Scientist: The target is a DUF6385 domain-containing protein from Paenibacillus: MTISPLFSEHQFIGFPVSSSISPLPWQKSGTKTMISYAVMNQGDHPVSVRLEISPNSFDSFIDSEEIVAAKEMKVLVPSRFLKWTRISASTQQSTGLGKIDVYVQAQSIGMS

The starting design is a 66-residue minibinder: QSIKDLFEKAEKENPQQEGLYEQFLQAKRAHKESGEYGKEVDEKLMRSFASENPAFEKAIDRIYAQ

Structure prediction before any mutation:
């Protein structure tokens, strides 16, 4: 039996951000030992970003919230373990859309 | 073939992708409420929620081609 770390990555490039908070897809973090979200604000206005967690992908809890200034990046890591995690975001701009890139990077343990 | 059918097919093909259509509708509703919804936003949202499904992504290409 061999135990080894497995790395996985998924990304959402150019995700549109409206003034109403809207979600990115839930990620199944229950199979991960570590998961991190890097959020890069590609827009010209601040974006409010929430890291949401859920036991069932229906009911959500805000684990943390950040303001990501124009052209900056913030990294969010869940402080509490639940099976599902996601980013949701809204822009502070009054017209038009914000734009973010979200990188989901995770580590798990494989056994063979 | 409707967009709903595409999401339901993707969910059947990958059990880890539960509730994709409902999640897409939640994001779509938020963008419609802001008044900034259009064809480009619709495509970006669909691609985000269809990611990791090559057949679905190919169907999206056909829907939004040209």
């Amino acid at each position: 039996m061999t135990i080894s770390p497995l790395f996985s990555e998924h990304q959402f490039i150019g995700f549109p951000v409206s003034s109403s908070i809207s979600p990115l897809p839930w990620q199944k973090s229950g199979t991960k030992t570590m998961i991190s979200y890097a959020v890069m604000n590609q827009g010209d206005h601040p974006v409010s970003v929430r890291l949401e967690i859920s036991p069932n992908s229906f009911d959500s809890f805000i684990d943390s919230e950040e303001i990501v200034a124009a052209k900056e990046m913030k990294v969010l890591v869940p402080s509490r373990f639940l099976k599902w995690t996601r980013i949701s975001a809204s822009t502070q701009q009054s017209t038009g859309l914000g734009k973010i890139d979200v990188y989901v990077q995770a580590q798990s343990i494989g056994m063979s | 073939q409707s967009i709903k059918d595409l999401f339901e097919k993707a969910e059947k093909e990958n059990p880890q992708q539960e509730g994709l259509y409902e999640q897409f509708l939640q994001a779509k509703r938020a963008h419609k409420e802001s008044g900034e919804y259009g064809k480009e936003v619709d495509e970006k949202l669909m691609r985000s929620f269809a990611s990791e499904n090559p057949a679905f992504e190919k169907a999206i290409d056909r829907i939004y081609a040209q």

Where do they meet?

Colleague: Binder helices 2 and 3 lie against target strand residues, including F12, F15 and P16, and the target loop from S18 to W26. All the structures and outcomes here come from computation rather than measurement.

Scientist: Binder Q26, in helix 2, rests on target P23. I need something at least as good as the start. Does Q26K clear that bar?

Colleague: Yes, it is predicted to roughly match it. Lysine keeps the P23 contact but sits near the target's R86, another positive charge. The start remains the incumbent, the design each round builds on.

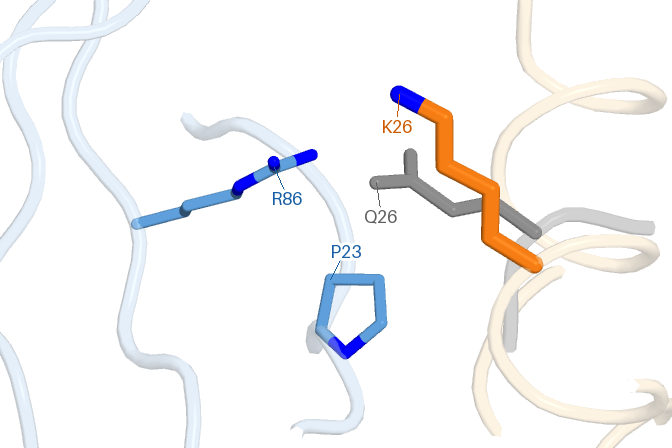
Q26K beside target P23 and R86, with the old side chain gray, the new one orange and target residues blue. Each close-up shows one of several predicted models, with close polar atoms joined by dashes; some don't hold up in repeat predictions, and the text doesn't count them.

Scientist: Binder loop residue E36 touches target G96 and L97, hydrogen-bonding to the G96 backbone. What would you expect from Q26S/E36L?

Colleague: Expect weaker binding, likely. Leucine's side chain cannot make that bond, and serine may not reach target P23, but there is no reliable structure to check either idea.

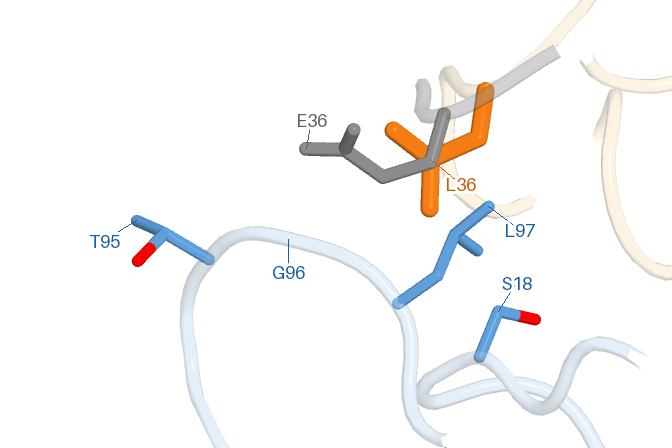
E36L with target S18, G96 and L97.

Scientist: Binder K44, in helix 3, touches target P16, and loop residue E52 hydrogen-bonds to target H10. What's the verdict on K44N/E52Q?

Colleague: Neutral. Predicted binding is about the same, so the incumbent stays. Asparagine still meets P16, while glutamine bonds to the target's Q11 backbone instead, perhaps an even trade.

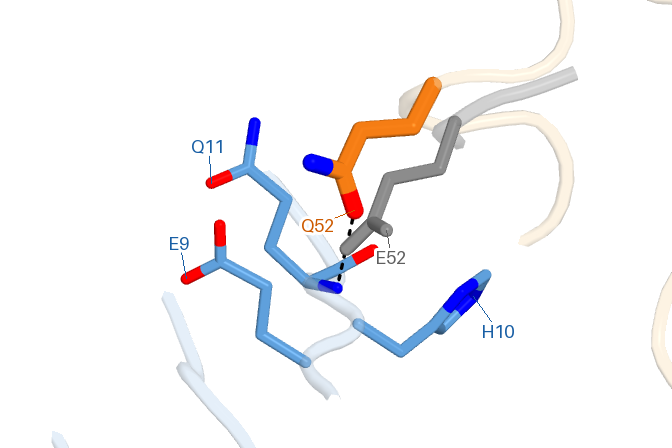
E52Q near target H10 and Q11, with the old binder laid onto the new pose.

Scientist: Binder A27, in helix 2, sits against target P23. Is A27L an improvement?

Colleague: No, it's a large predicted step backward. The variant cannot be placed with confidence; possibly leucine needs more room than this spot offers.

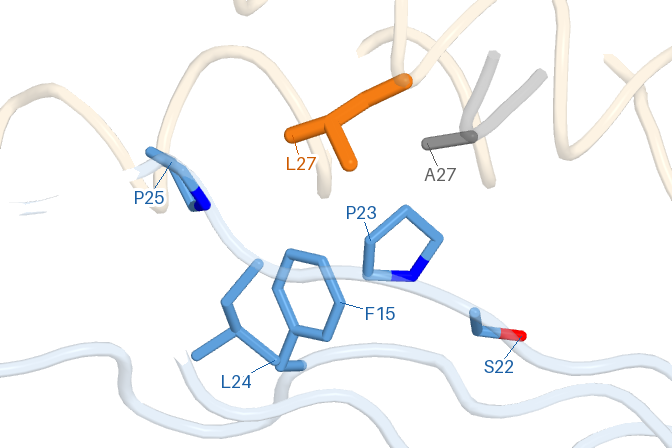
A27L among target F15, P23 and L24.

Scientist: Back to binder Q26 and K44, on target P23 and P16. Would you call Q26L/K44H a stronger or weaker binder?

Colleague: Weaker, by prediction, with its placement uncertain. Both positions tolerate other polar residues, so branching or a ring may fit poorly, but I can't separate the edits.

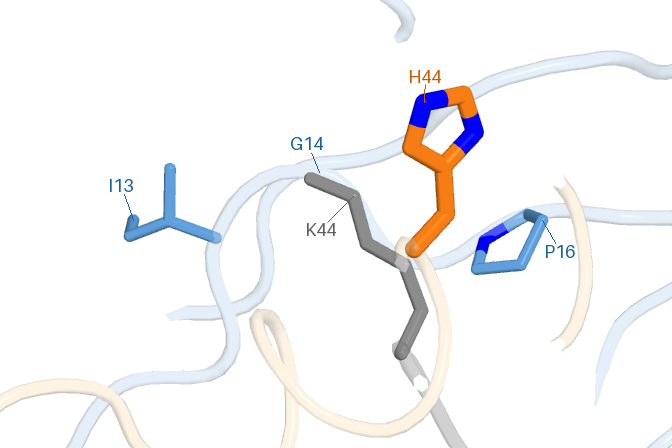
K44H near target I13, G14 and P16.

Scientist: Binder F49, in helix 3, covers target L24 and P25, while E36 bonds to target G96. How does E36M/F49E affect the thermodynamic favourability of binding?

Colleague: It is computed to drop sharply, and no dependable pose emerges. Putting a charge against that nonpolar patch is a plausible cause, though methionine may contribute.

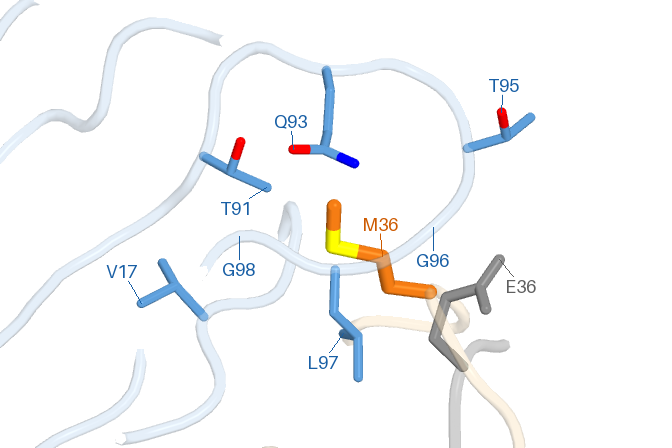
E36M near target G96 and L97, with the variant laid onto the earlier pose.

Scientist: Binder Q23, in helix 2, touches target W26 and hydrogen-bonds to its backbone. Does Q23S at least equal the incumbent?

Colleague: Yes, and it is predicted to far surpass it. Serine lies against target P25, binder E18 gains a backbone-to-backbone hydrogen bond with W26, and binder A30 reaches target S20. The shorter side chain probably lets the two main chains meet. Q23S is carried forward.

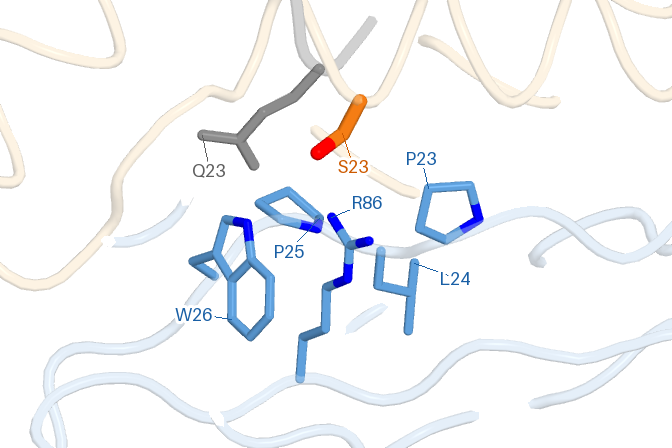
Q23S with target P23, L24, P25 and W26.

Scientist: Binder L45, in helix 3, contacts target F15 and P16. What would you expect from L45F?

Colleague: Expect much weaker binding. Phenylalanine touches only P16. Binder A27 and H31 pick up target F15 and L97, but H31 loses its bond to the P16 backbone, and binder A30 leaves target S20 and S22. The ring may push helix 2 out of position.

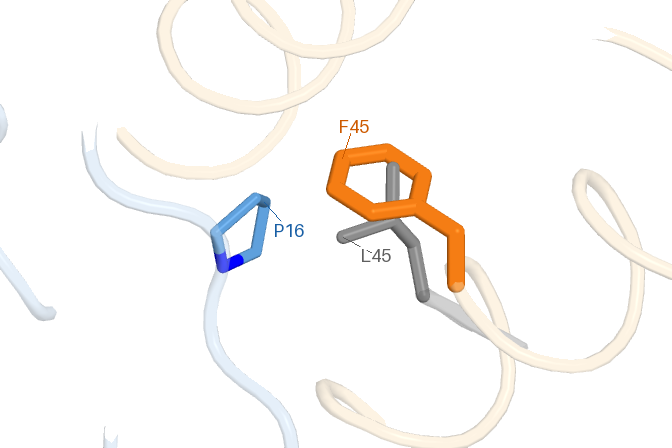
L45F at target P16, with the old binder laid onto the new pose.

Scientist: In the incumbent, L45 meets target F15 and P16, and E52 now leans on target Q11. What's the verdict on L45I/E52A?

Colleague: Favourable: predicted binding improves, and both edits are kept. Isoleucine retains only P16, and alanine still touches Q11. Binder S23 gains a hydrogen bond to the target's L24 backbone, and binder A27 meets F15. More compact side chains may let the binder settle, though neither edit can take the credit alone.

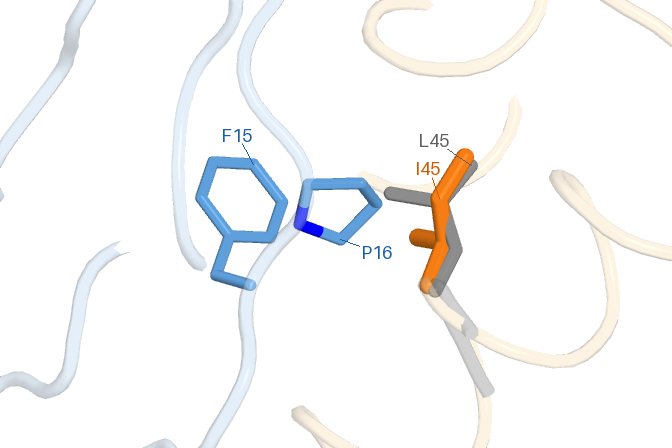
L45I beside target F15 and P16.

Scientist: Binder Q26 still touches target P23, and E36 still bonds to target G96. Is Q26K/E36T an improvement?

Colleague: Yes, a predicted improvement, and the new incumbent. Lysine again meets P23 near target R86. Threonine touches target G96 and L97 without the hydrogen bond, and binder A30 loses target S22, so the contacts don't explain the gain. Q26K being neutral alone hints at threonine, but that comparison involves an earlier design.

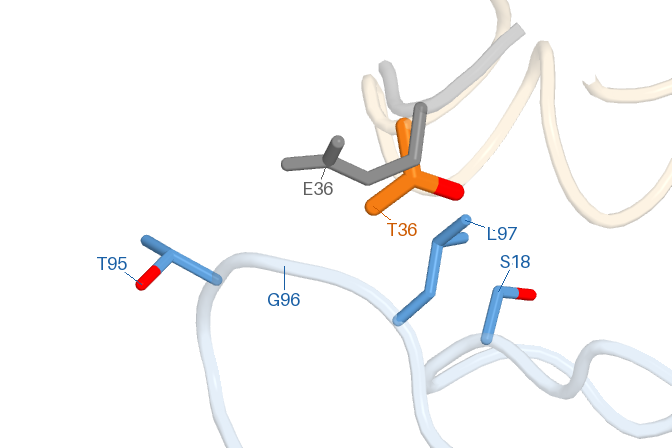
E36T with target S18, G96 and L97.

Scientist: In the binder's loops, Q17 hydrogen-bonds to target H10 and Q27, and S51 to the target's I13 backbone. Is Q17Y/S51Y stronger or weaker?

Colleague: Much weaker, as modelled. Y17 lies on target F12 and Q27, and Y51 on target Q11 and I13, but those hydrogen bonds vanish. So do the bonds from binder Q16 and S23 to target K32 and L24. Aromatic contact seems a poor substitute.

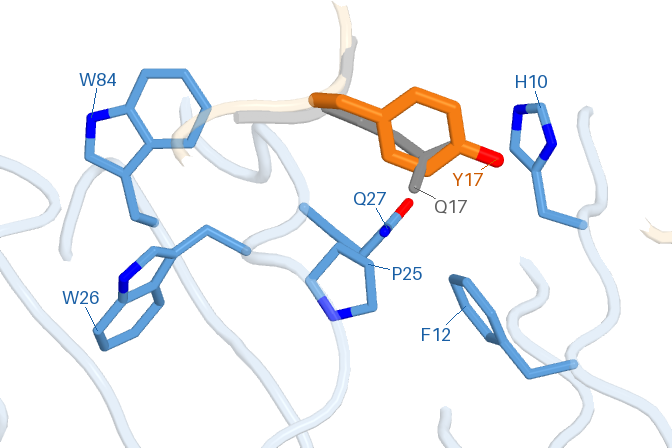
Q17Y among target H10, F12 and Q27.

Scientist: Binder T36 touches target G96 and L97, and I45 touches target P16. What does T36L/I45L do to the favourability of binding?

Colleague: It falls steeply in the prediction. The leucines keep those contacts, and L45 regains target F15. Elsewhere, binder A30 loses a backbone hydrogen bond to target S18, while binder F49 and A52 lose target F12 and Q11. Small changes in shape may shift the whole interface.

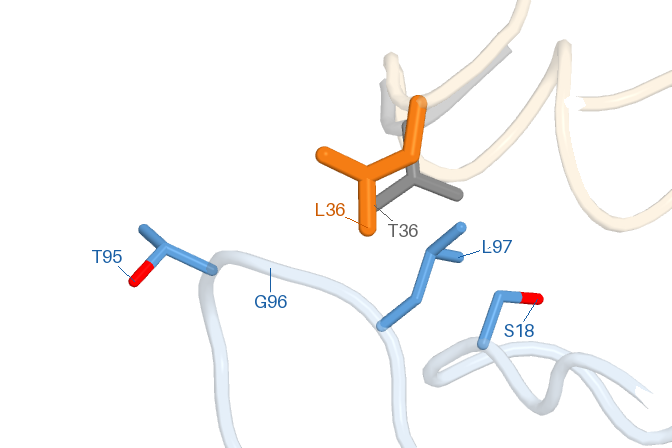
T36L beside target G96 and L97.

Scientist: Binder loop residue P15 only grazes target K28 and W84. H31, in helix 2, contacts target P16, V17 and S18, bonding to the P16 backbone. Is P15I/H31L at least as good as the incumbent?

Colleague: No, it is predicted to fall far short. Isoleucine remains peripheral. Leucine gains target L97 but gives up V17 and the hydrogen bond, and binder T36 leaves target G96. Losing histidine's bond probably matters, although removing proline could also loosen the loop.

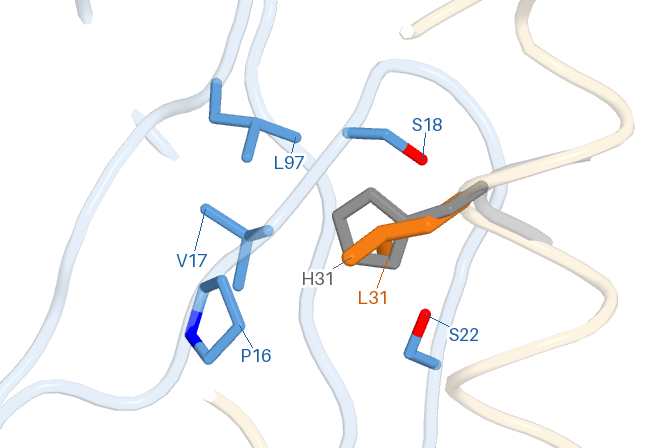
H31L with target P16, V17, S18 and L97.

Scientist: Binder Q17 bonds to target H10 and Q27, and K44 rests on target P16. What would you expect from Q17G/K44D?

Colleague: Expect far weaker binding. Aspartate keeps P16, but glycine makes no lasting contact, and binder S23 loses its hold on target P23 and L24. I suspect the missing glutamine, without excluding the charge reversal.

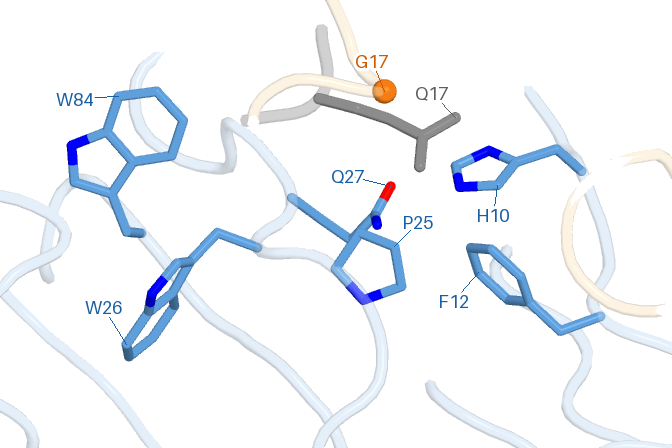
Q17G near target H10, F12 and Q27.

Scientist: Binder loop residue Q16 pairs backbones with target K28 and hydrogen-bonds to target K32. What's the verdict on Q16E?

Colleague: Neutral, with computed binding essentially unchanged, so Q16 stays. Glutamate keeps the pairing and forms a salt bridge with K32. The cost of stripping water from the charges may cancel their attraction.

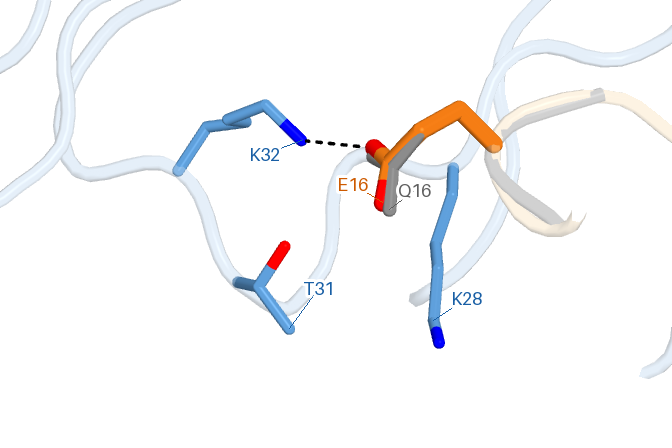
Q16E with target K28, T31 and K32.

Scientist: Take both binder glutamines, Q16 at target K28 and K32, and Q17 at target H10 and Q27. Is Q16F/Q17F an improvement?

Colleague: No, a predicted step backward. The rings spread over those residues plus target F12 and V104, the backbone pairing survives, and binder E18 gains a salt bridge to K28. Apparently that cannot repay losing the glutamines' side-chain hydrogen bonds and binder S23's contacts with target P23 and L24.

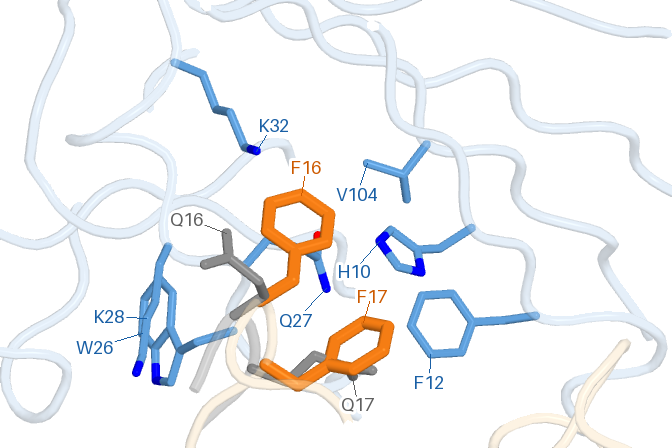
Q16F/Q17F among target H10, F12, Q27, K28, K32 and V104.

Scientist: With binder Q16 at target K28 and K32, and I45 on target P16, would you call Q16S/I45W stronger or weaker?

Colleague: Far weaker, by prediction, and without a trustworthy pose. Tryptophan may be too bulky, as phenylalanine seems to be there, and serine may not reach K32.

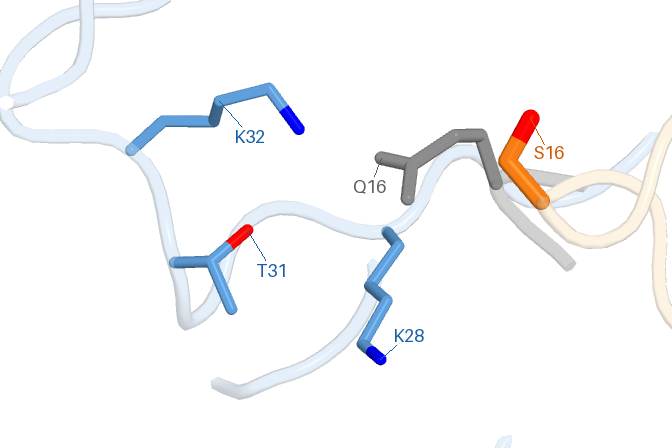
Q16S near target K28 and K32, with the variant laid onto the earlier pose.

Scientist: Binder S34, in helix 2, hydrogen-bonds to target S18, and A52 touches target Q11. How does S34F/A52E affect the favourability of binding?

Colleague: It is predicted to go down a long way, and the new contacts are uncertain. Phenylalanine cannot make serine's bond and may crowd the target loop; restoring glutamate could also undo part of an earlier gain.

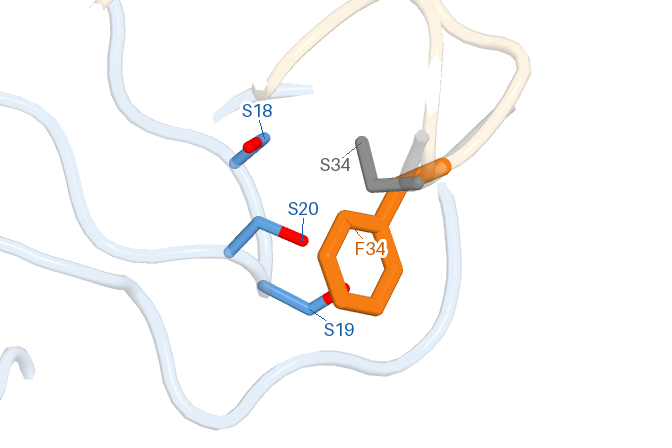
S34F near target S18, S19 and S20, with the variant laid onto the earlier pose.

Scientist: Which design comes out best overall?

Colleague: The one carrying Q23S/Q26K/E36T/L45I/E52A, with a confidently modelled interface and far better predicted binding than the start: QSIKDLFEKAEKENPQQEGLYESFLKAKRAHKESGTYGKEVDEKIMRSFASANPAFEKAIDRIYAQ

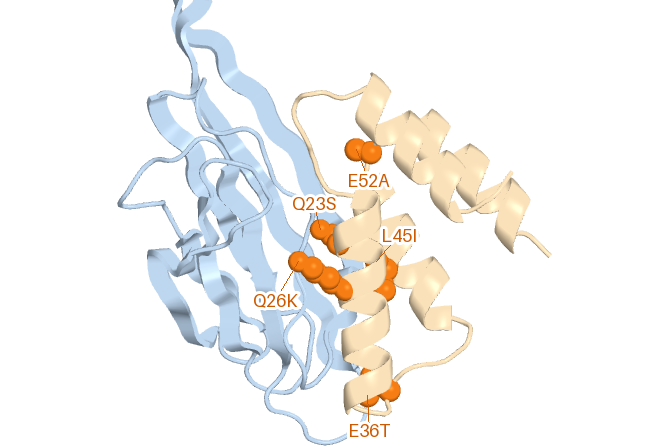
The final complex, with the target pale blue, the binder pale orange and side chains that differ from the start as orange spheres.

Scientist: So what does this target want from a binder?

Colleague: The predictions favour hydrogen bonds to its backbone, with compact side chains that allow a close approach. Serine at binder position 23 is the clearest case. In the best design, binder Q16, E18, S23, H31 and S51 bond to the main chain of target K28, W26, L24, P16 and I13, respectively. Binder Q17 and S34 add polar contacts that seem worth keeping, and position 16 accepts glutamate too.

For packing, they favour binder F49 over target F12, F15, L24 and P25, a small alanine at 27, and threonine at 36, isoleucine at 45 and alanine at 52. Binder positions 26 and 44 tolerate some polar substitutions.

They disfavour leucine at binder positions 27 and 36, aromatic rings at 45, a negative charge at 49, and hydrophobic replacements for the hydrogen-bonding side chains. Of those warnings, only A27L and L45F rest on single edits; the others are inferred from pairs.